Side-chain requirements of a minibinder against a bacterial protein-tyrosine-phosphatase

The chosen site on this bacterial protein-tyrosine-phosphatase posed a problem of mixed chemistry. Small nonpolar side chains lay among arginines, lysine and aspartates, so a binder had to cover hydrophobic surface while accommodating charges of both signs. Every structure and every statement about binding below was derived from computational prediction rather than measurement.

The target sequence was: MKILMVCLGNICRSPMAEGVLRELARKQGLDVRTDSAGTGGYHVGEAPDQRAQTAMLRQHIDISDLRARQFEAADFHRFDLLLAMDAHNLRDMQRLAPDVALAGKARLIMDYAPAHPMREVPDPYYGDDEGFRKVYDMIHEACENLINDVRG

The 63-residue starting binder was: SVTEEMVRRARRFPGPRGRLTEAEARRAVRQFYAYSERNGRTYASDEAAYEAFLEFLEYYTRG

Predicted structure:
Amino acid sequence: MKILMVCLGNICRSPMAEGVLRELARKQGLDVRTDSAGTGGYHVGEAPDQRAQTAMLRQHIDISDLRARQFEAADFHRFDLLLAMDAHNLRDMQRLAPDVALAGKARLIMDYAPAHPMREVPDPYYGDDEGFRKVYDMIHEACENLINDVRG
Amino acid sequence: SVTEEMVRRARRFPGPRGRLTEAEARRAVRQFYAYSERNGRTYASDEAAYEAFLEFLEYYTRG
């Protein structure tokens, strides 16, 4: 199963989500392929934000090899499931959907964490290290449930 | 209503993991409406809207 994580800049939320899902799939021996992309092109080619990398290393996950890229309409063909971090991300992705059927591949990542009170993963860019920890916790809850659904 | 008919059609839709529950069907309808609004889609008739929604469900039910 091929899963794409999408946020605005592809340097904070979506590379963290890619890293979490990749690690969970690896630990459970599941064939889940992961990638991430941004709806904005501001950071194309950049490594993840250092604060995101630090938060992930505290969880023993190294995302320093990831590079930001632009989300494209072709991604609706390349992936089975496309997960937006927030409603703005989802709006921008769906505007690029080639047809109504492929648009059905995209949804909010927090749809996989229905017990969590927040529906959107907040952008931690202008916050502090606590913001990154909260982003990690939300993403981990959603990805843990998603991996359990895949495992069956 | 149009919404209730979409829910009924979603519940009858043959998905790879079985049929949607009512809660799942209502969520699918909401996401289809959000998609349609964001992309400025209008439909010539209620039936055209139902057909588009069933297309949306093809991949939606696989996720």

The starting binder engaged the site through its second and third helices. From the second, Q31 hydrogen-bonded to target D111, F32 and Y35 lay against target V100, and R38 and N39 hydrogen-bonded to target Q94. From the third, E55, F56, Y59 and Y60 covered the target between V100 and R107. All mutations were made in the binder, and each design was compared with its parent, the best design up to that point.

The first design combined Q31E, Y35H and R41Q, and its predicted binding was much weaker. No reliable placement on the target emerged. In the parent, Y35 had covered target Q94, V100 and A103, whereas the loop residue R41 had no lasting contact. Histidine offered a smaller, more polar ring, and glutamate may have been repelled by target D111, but these effects could not be separated.

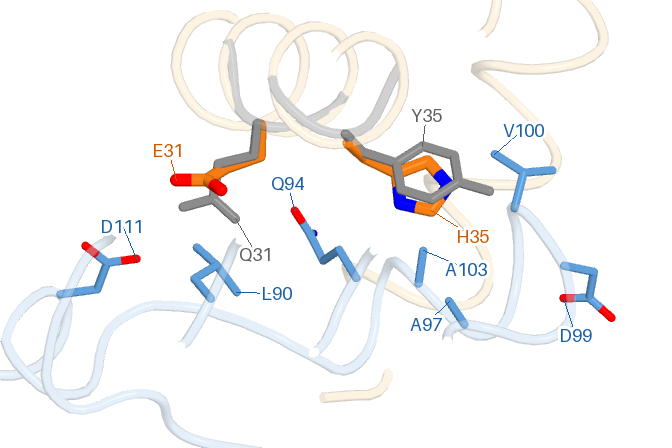
Y35H and Q31E overlaid on the parent's pose near target Q94, V100, A103 and D111, with old side chains gray, new ones orange and target residues blue. These views use one predicted model apiece and draw its polar contacts as dashes; the text follows the consensus of the predictions, so the two can differ.

A52M, in the third helix, was predicted to impair binding severely. The alanine had only grazed target V100, and with methionine the complex could not be modelled with confidence. There was possibly no room for a longer side chain.

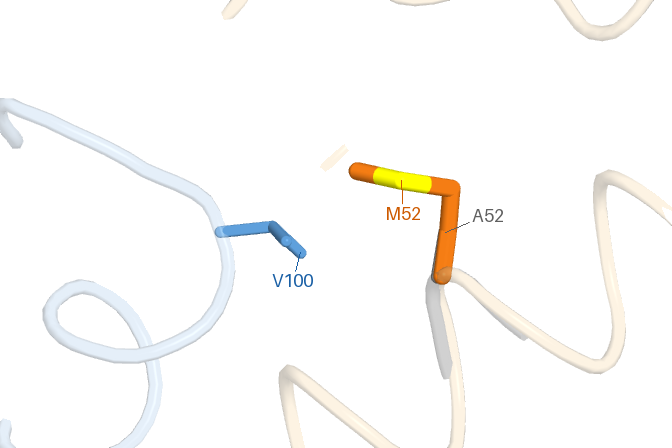
A52M overlaid on the parent's pose beside target V100.

Y35Q gave a poorer predicted binder. The tyrosine in the second helix had spanned target Q94, V100 and A103, and no dependable pose was found without it. A flexible amide presumably could not replace a broad ring over this partly nonpolar patch, which may also have applied to the histidine tried earlier.

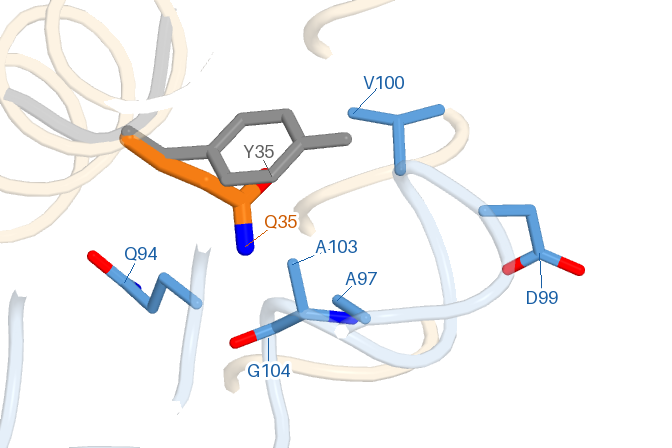
Y35Q overlaid on the parent's pose near target Q94, V100 and A103.

With R38Y, N39G and F56H together, predicted binding fell sharply. The position of the binder became uncertain. R38 had touched target R91 and bonded to Q94, N39 had bonded to the Q94 backbone, and F56 had covered target V100, A103 and G104. Lost hydrogen bonds, a helix loosened by glycine or a polar ring over nonpolar surface could each have contributed.

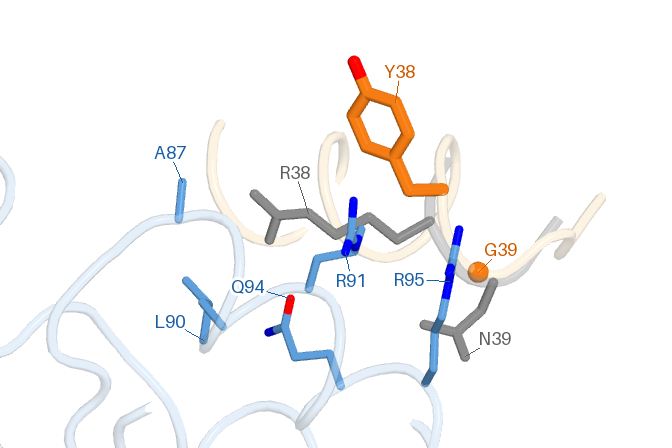
R38Y and N39G overlaid on the parent's pose near target R91, Q94 and R95.

The design carrying L20M, A34K and Y59L was a weaker predicted binder and had no well-defined pose. Of the original residues, only Y59 had made steady contact, lying across target A101, L102 and K105. Loss of its ring was a plausible cause, although the other mutations might have disturbed the binder's own fold.

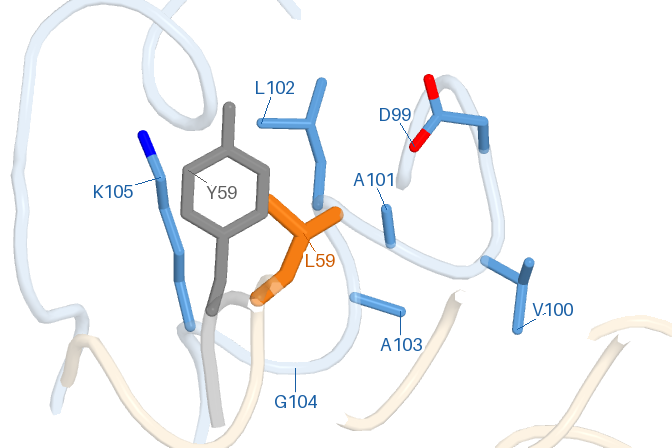
Y59L overlaid on the parent's pose near target A101, L102 and K105.

E55D was predicted to impair binding. The glutamate in the third helix had rested against target V100, while the aspartate variant could not be placed reliably. Since the charge was unchanged, the shorter reach of aspartate or its lower helix propensity seemed responsible.

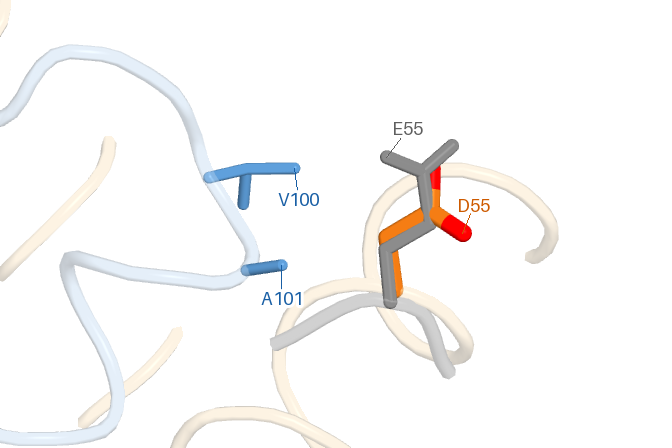
E55D overlaid on the parent's pose near target V100 and A101.

Introducing F32I, R38I and E55R was predicted to improve binding greatly, and this design became the parent. I32 and R55 both kept contact with target V100. I38 gave up the hydrogen bond to target Q94 and lay against R91 and R95, arginines whose aliphatic stems can accept a nonpolar partner. Elsewhere, binder R27 formed a salt bridge with target D111, binder R17 reached target D149, and binder Q31 exchanged its bond to D111 for contact with target L90. Binder F56 lost contact with V100. This design alone could not apportion the gain among the mutations.

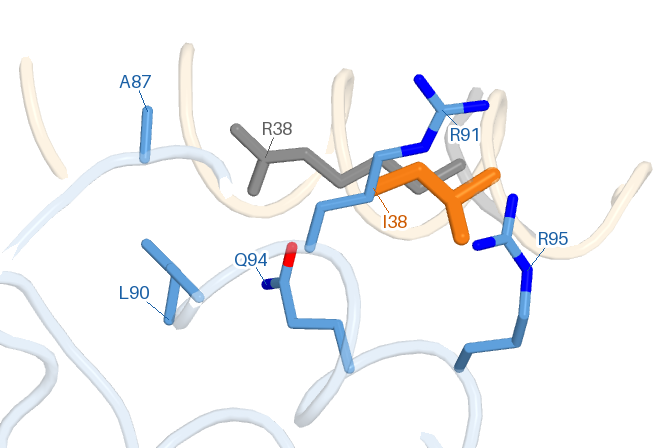
R38I beside target R91, Q94 and R95.

Predicted binding became much weaker with Y59A and Y60F, both in the third helix. A59 still touched target G104 and K105 but no longer reached A101 or L102. F60 retained the backbone hydrogen bonds to target G104 and R107, though it stopped resting against G104. Binder Y35 gained contact with target A97 and D99, but binder Q31 lost target R107, and binder R27 came close to that like-charged residue. The surface uncovered at position 59 was a likely cost, but a role for the missing hydroxyl at 60 was not excluded.

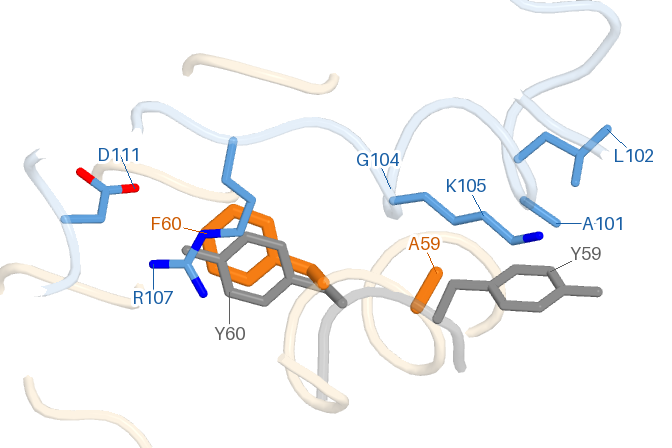
Y59A and Y60F near target A101, L102, G104, K105 and R107.

The reversion I38R produced a far poorer predicted binder. Isoleucine had lain against target R91 and R95, and restoring arginine left no trustworthy pose, probably because it set a positive charge beside these positive residues. As a single mutation, it showed that the parent's predicted advantage depended on I38.

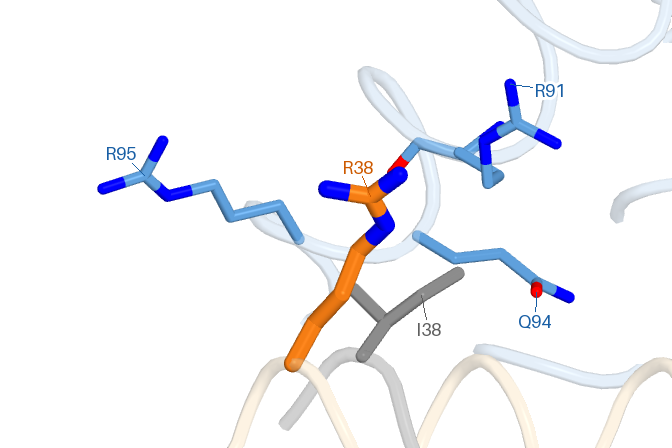
I38R beside target R91, Q94 and R95.

Q31R, in the second helix, was predicted to impair binding heavily. The glutamine had touched target L90 and R107 and hydrogen-bonded to the backbone of A106. Arginine kept L90, added L108 and formed a salt bridge with D111, but lost A106 and R107. The new ion pair apparently did not repay the lost backbone bond or the cost of bringing more positive charge near R107.

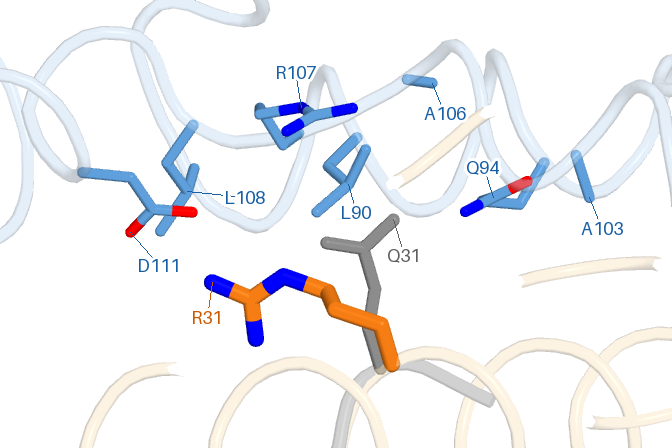
Q31R among target L90, A106, R107, L108 and D111.

Together, I32F, I38N and G63N weakened predicted binding. F32 touched target V100 as isoleucine had, and binder F56 regained that contact. N38 kept target R91 but lost R95, while the terminal N63 retained a backbone bond to target Y112 and added contacts with M1 and L81. Binder Q31 returned to target D111, leaving L90, A106 and R107. A short polar residue at 38 may have been the liability, though it was not tested alone.

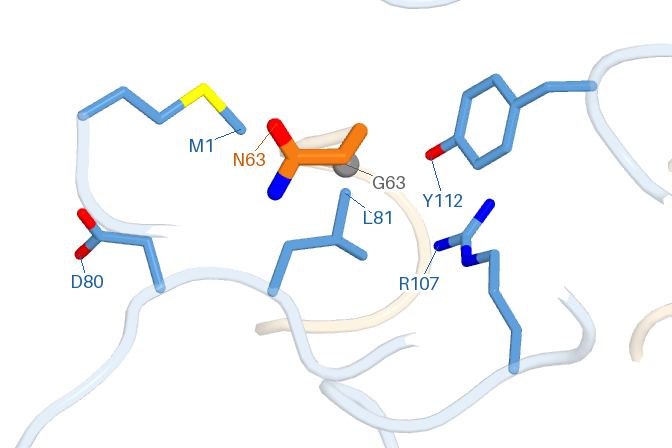
G63N near target M1, L81 and Y112.

Pairing Q31Y with I32F yielded a better predicted binder, which became the new parent. Y31 kept the contacts with target L90 and R107, and in place of the bond to A106 it hydrogen-bonded to the L108 backbone and to D111, against which it also lay. F32 stayed on target V100, binder F56 again joined it, and binder R27 and Y35 gained close contact with target D111 and A97, respectively. Tyrosine seemed suited to this mixed surface, offering a ring and a hydrogen-bonding group without a charge, although its contribution was not isolated from that of F32.

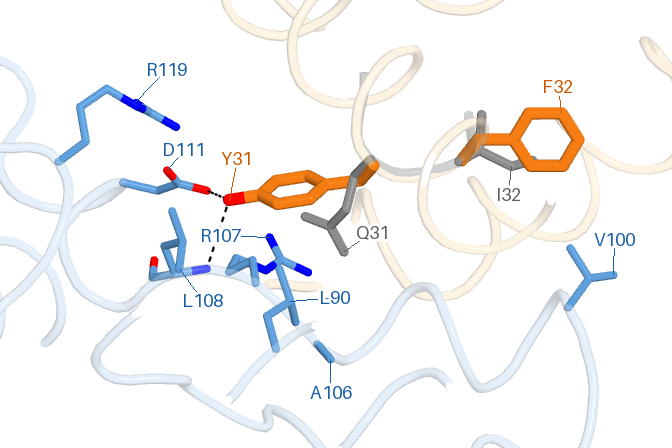
Q31Y and I32F near target L90, V100, R107, L108 and D111.

R55L left predicted binding essentially unchanged and was not retained. Like arginine, leucine touched target V100, and it also reached A101. Taken with the glutamate and aspartate results, this suggested that the position needed enough hydrocarbon to cover the valine, with no requirement for a positive charge.

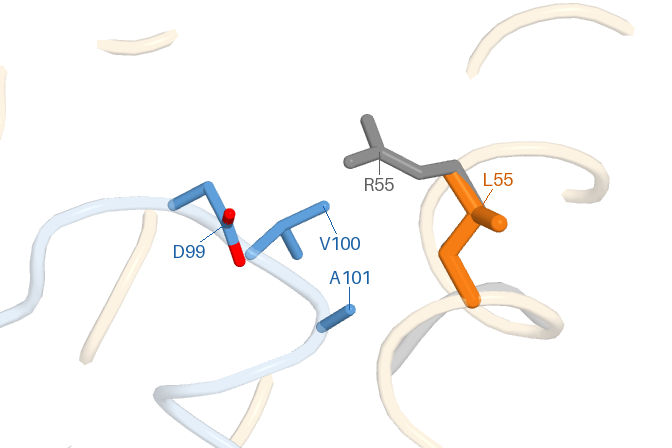
R55L beside target V100 and A101.

With I38M, predicted binding was weaker. In this parent the isoleucine touched target R91, Q94 and R95, whereas methionine met only the arginines. Hydrophobicity alone therefore appeared insufficient, and the compact, branched shape of isoleucine probably fitted better than a flexible chain.

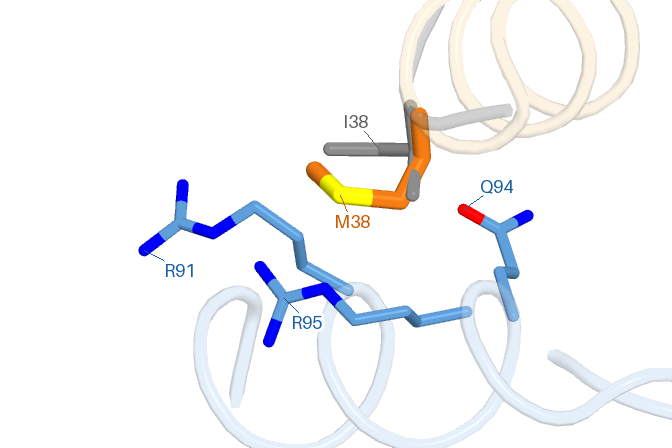
I38M beside target R91, Q94 and R95.

The combination of Y31M and F56Y made a much poorer predicted binder. Its position on the target was unresolved. Methionine could not reproduce the hydrogen bonds of Y31 to target L108 and D111, and tyrosine added a hydroxyl where F56 had fitted against target V100, A103 and G104. Either change might have accounted for the loss.

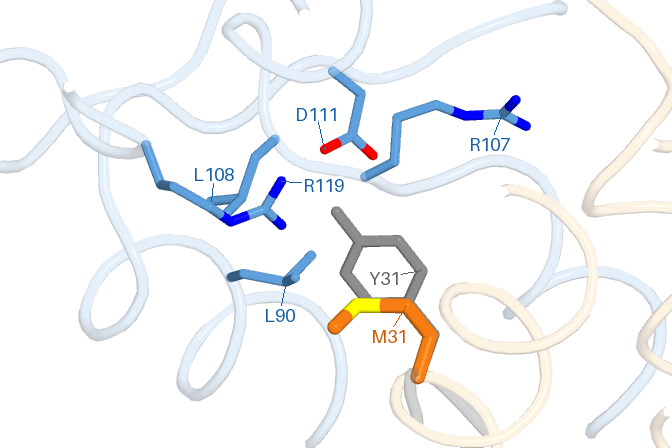
Y31M overlaid on the parent's pose near target L90, R107, L108 and D111.

R17K, in a binder loop, was predicted to improve binding and was kept. The arginine had hydrogen-bonded to the backbone of target D149, whereas lysine only brushed that residue. The contacts did not explain the gain.

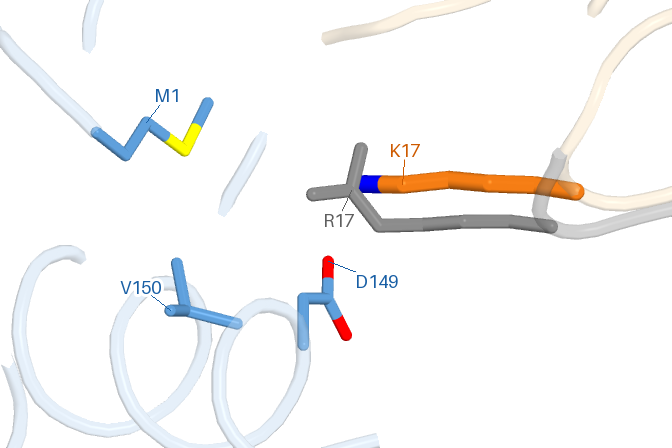
R17K near target M1, D149 and V150.

This design was the best overall, with a confidently modelled interface and far stronger predicted binding than the starting binder. It carried R17K, Q31Y, R38I and E55R, position 32 having returned to phenylalanine.

Its sequence was: SVTEEMVRRARRFPGPKGRLTEAEARRAVRYFYAYSEINGRTYASDEAAYEAFLRFLEYYTRG

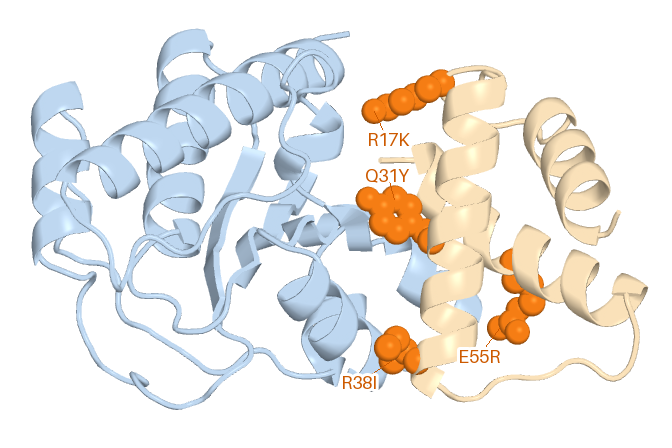
The whole final complex, with the target pale blue, the binder pale orange and the side chains that differ from the start as orange spheres.

Overall, the predictions favored an aromatic cover over the target's V100 to K105 stretch, supplied by binder F32, Y35, F56 and Y59 and flanked by a long or nonpolar side chain at 55. At one end, they favored a compact, branched hydrophobe at 38 against target R91 and R95, with N39 bonded to the backbone of target Q94. At the other, they favored tyrosine at 31, spanning target L90, R107, L108 and D111, while binder R27 paired with D111 and Y60 made backbone hydrogen bonds to target G104 and R107. Lysine was preferred to arginine at 17, for reasons that remained unclear. The predictions disfavored arginine at 31 or 38, methionine at 38 or 52, glutamine at 35 and aspartate at 55. Designs with a smaller residue at 59 or a more polar ring at 56 were also poorer predicted binders, although those changes were tested only alongside others.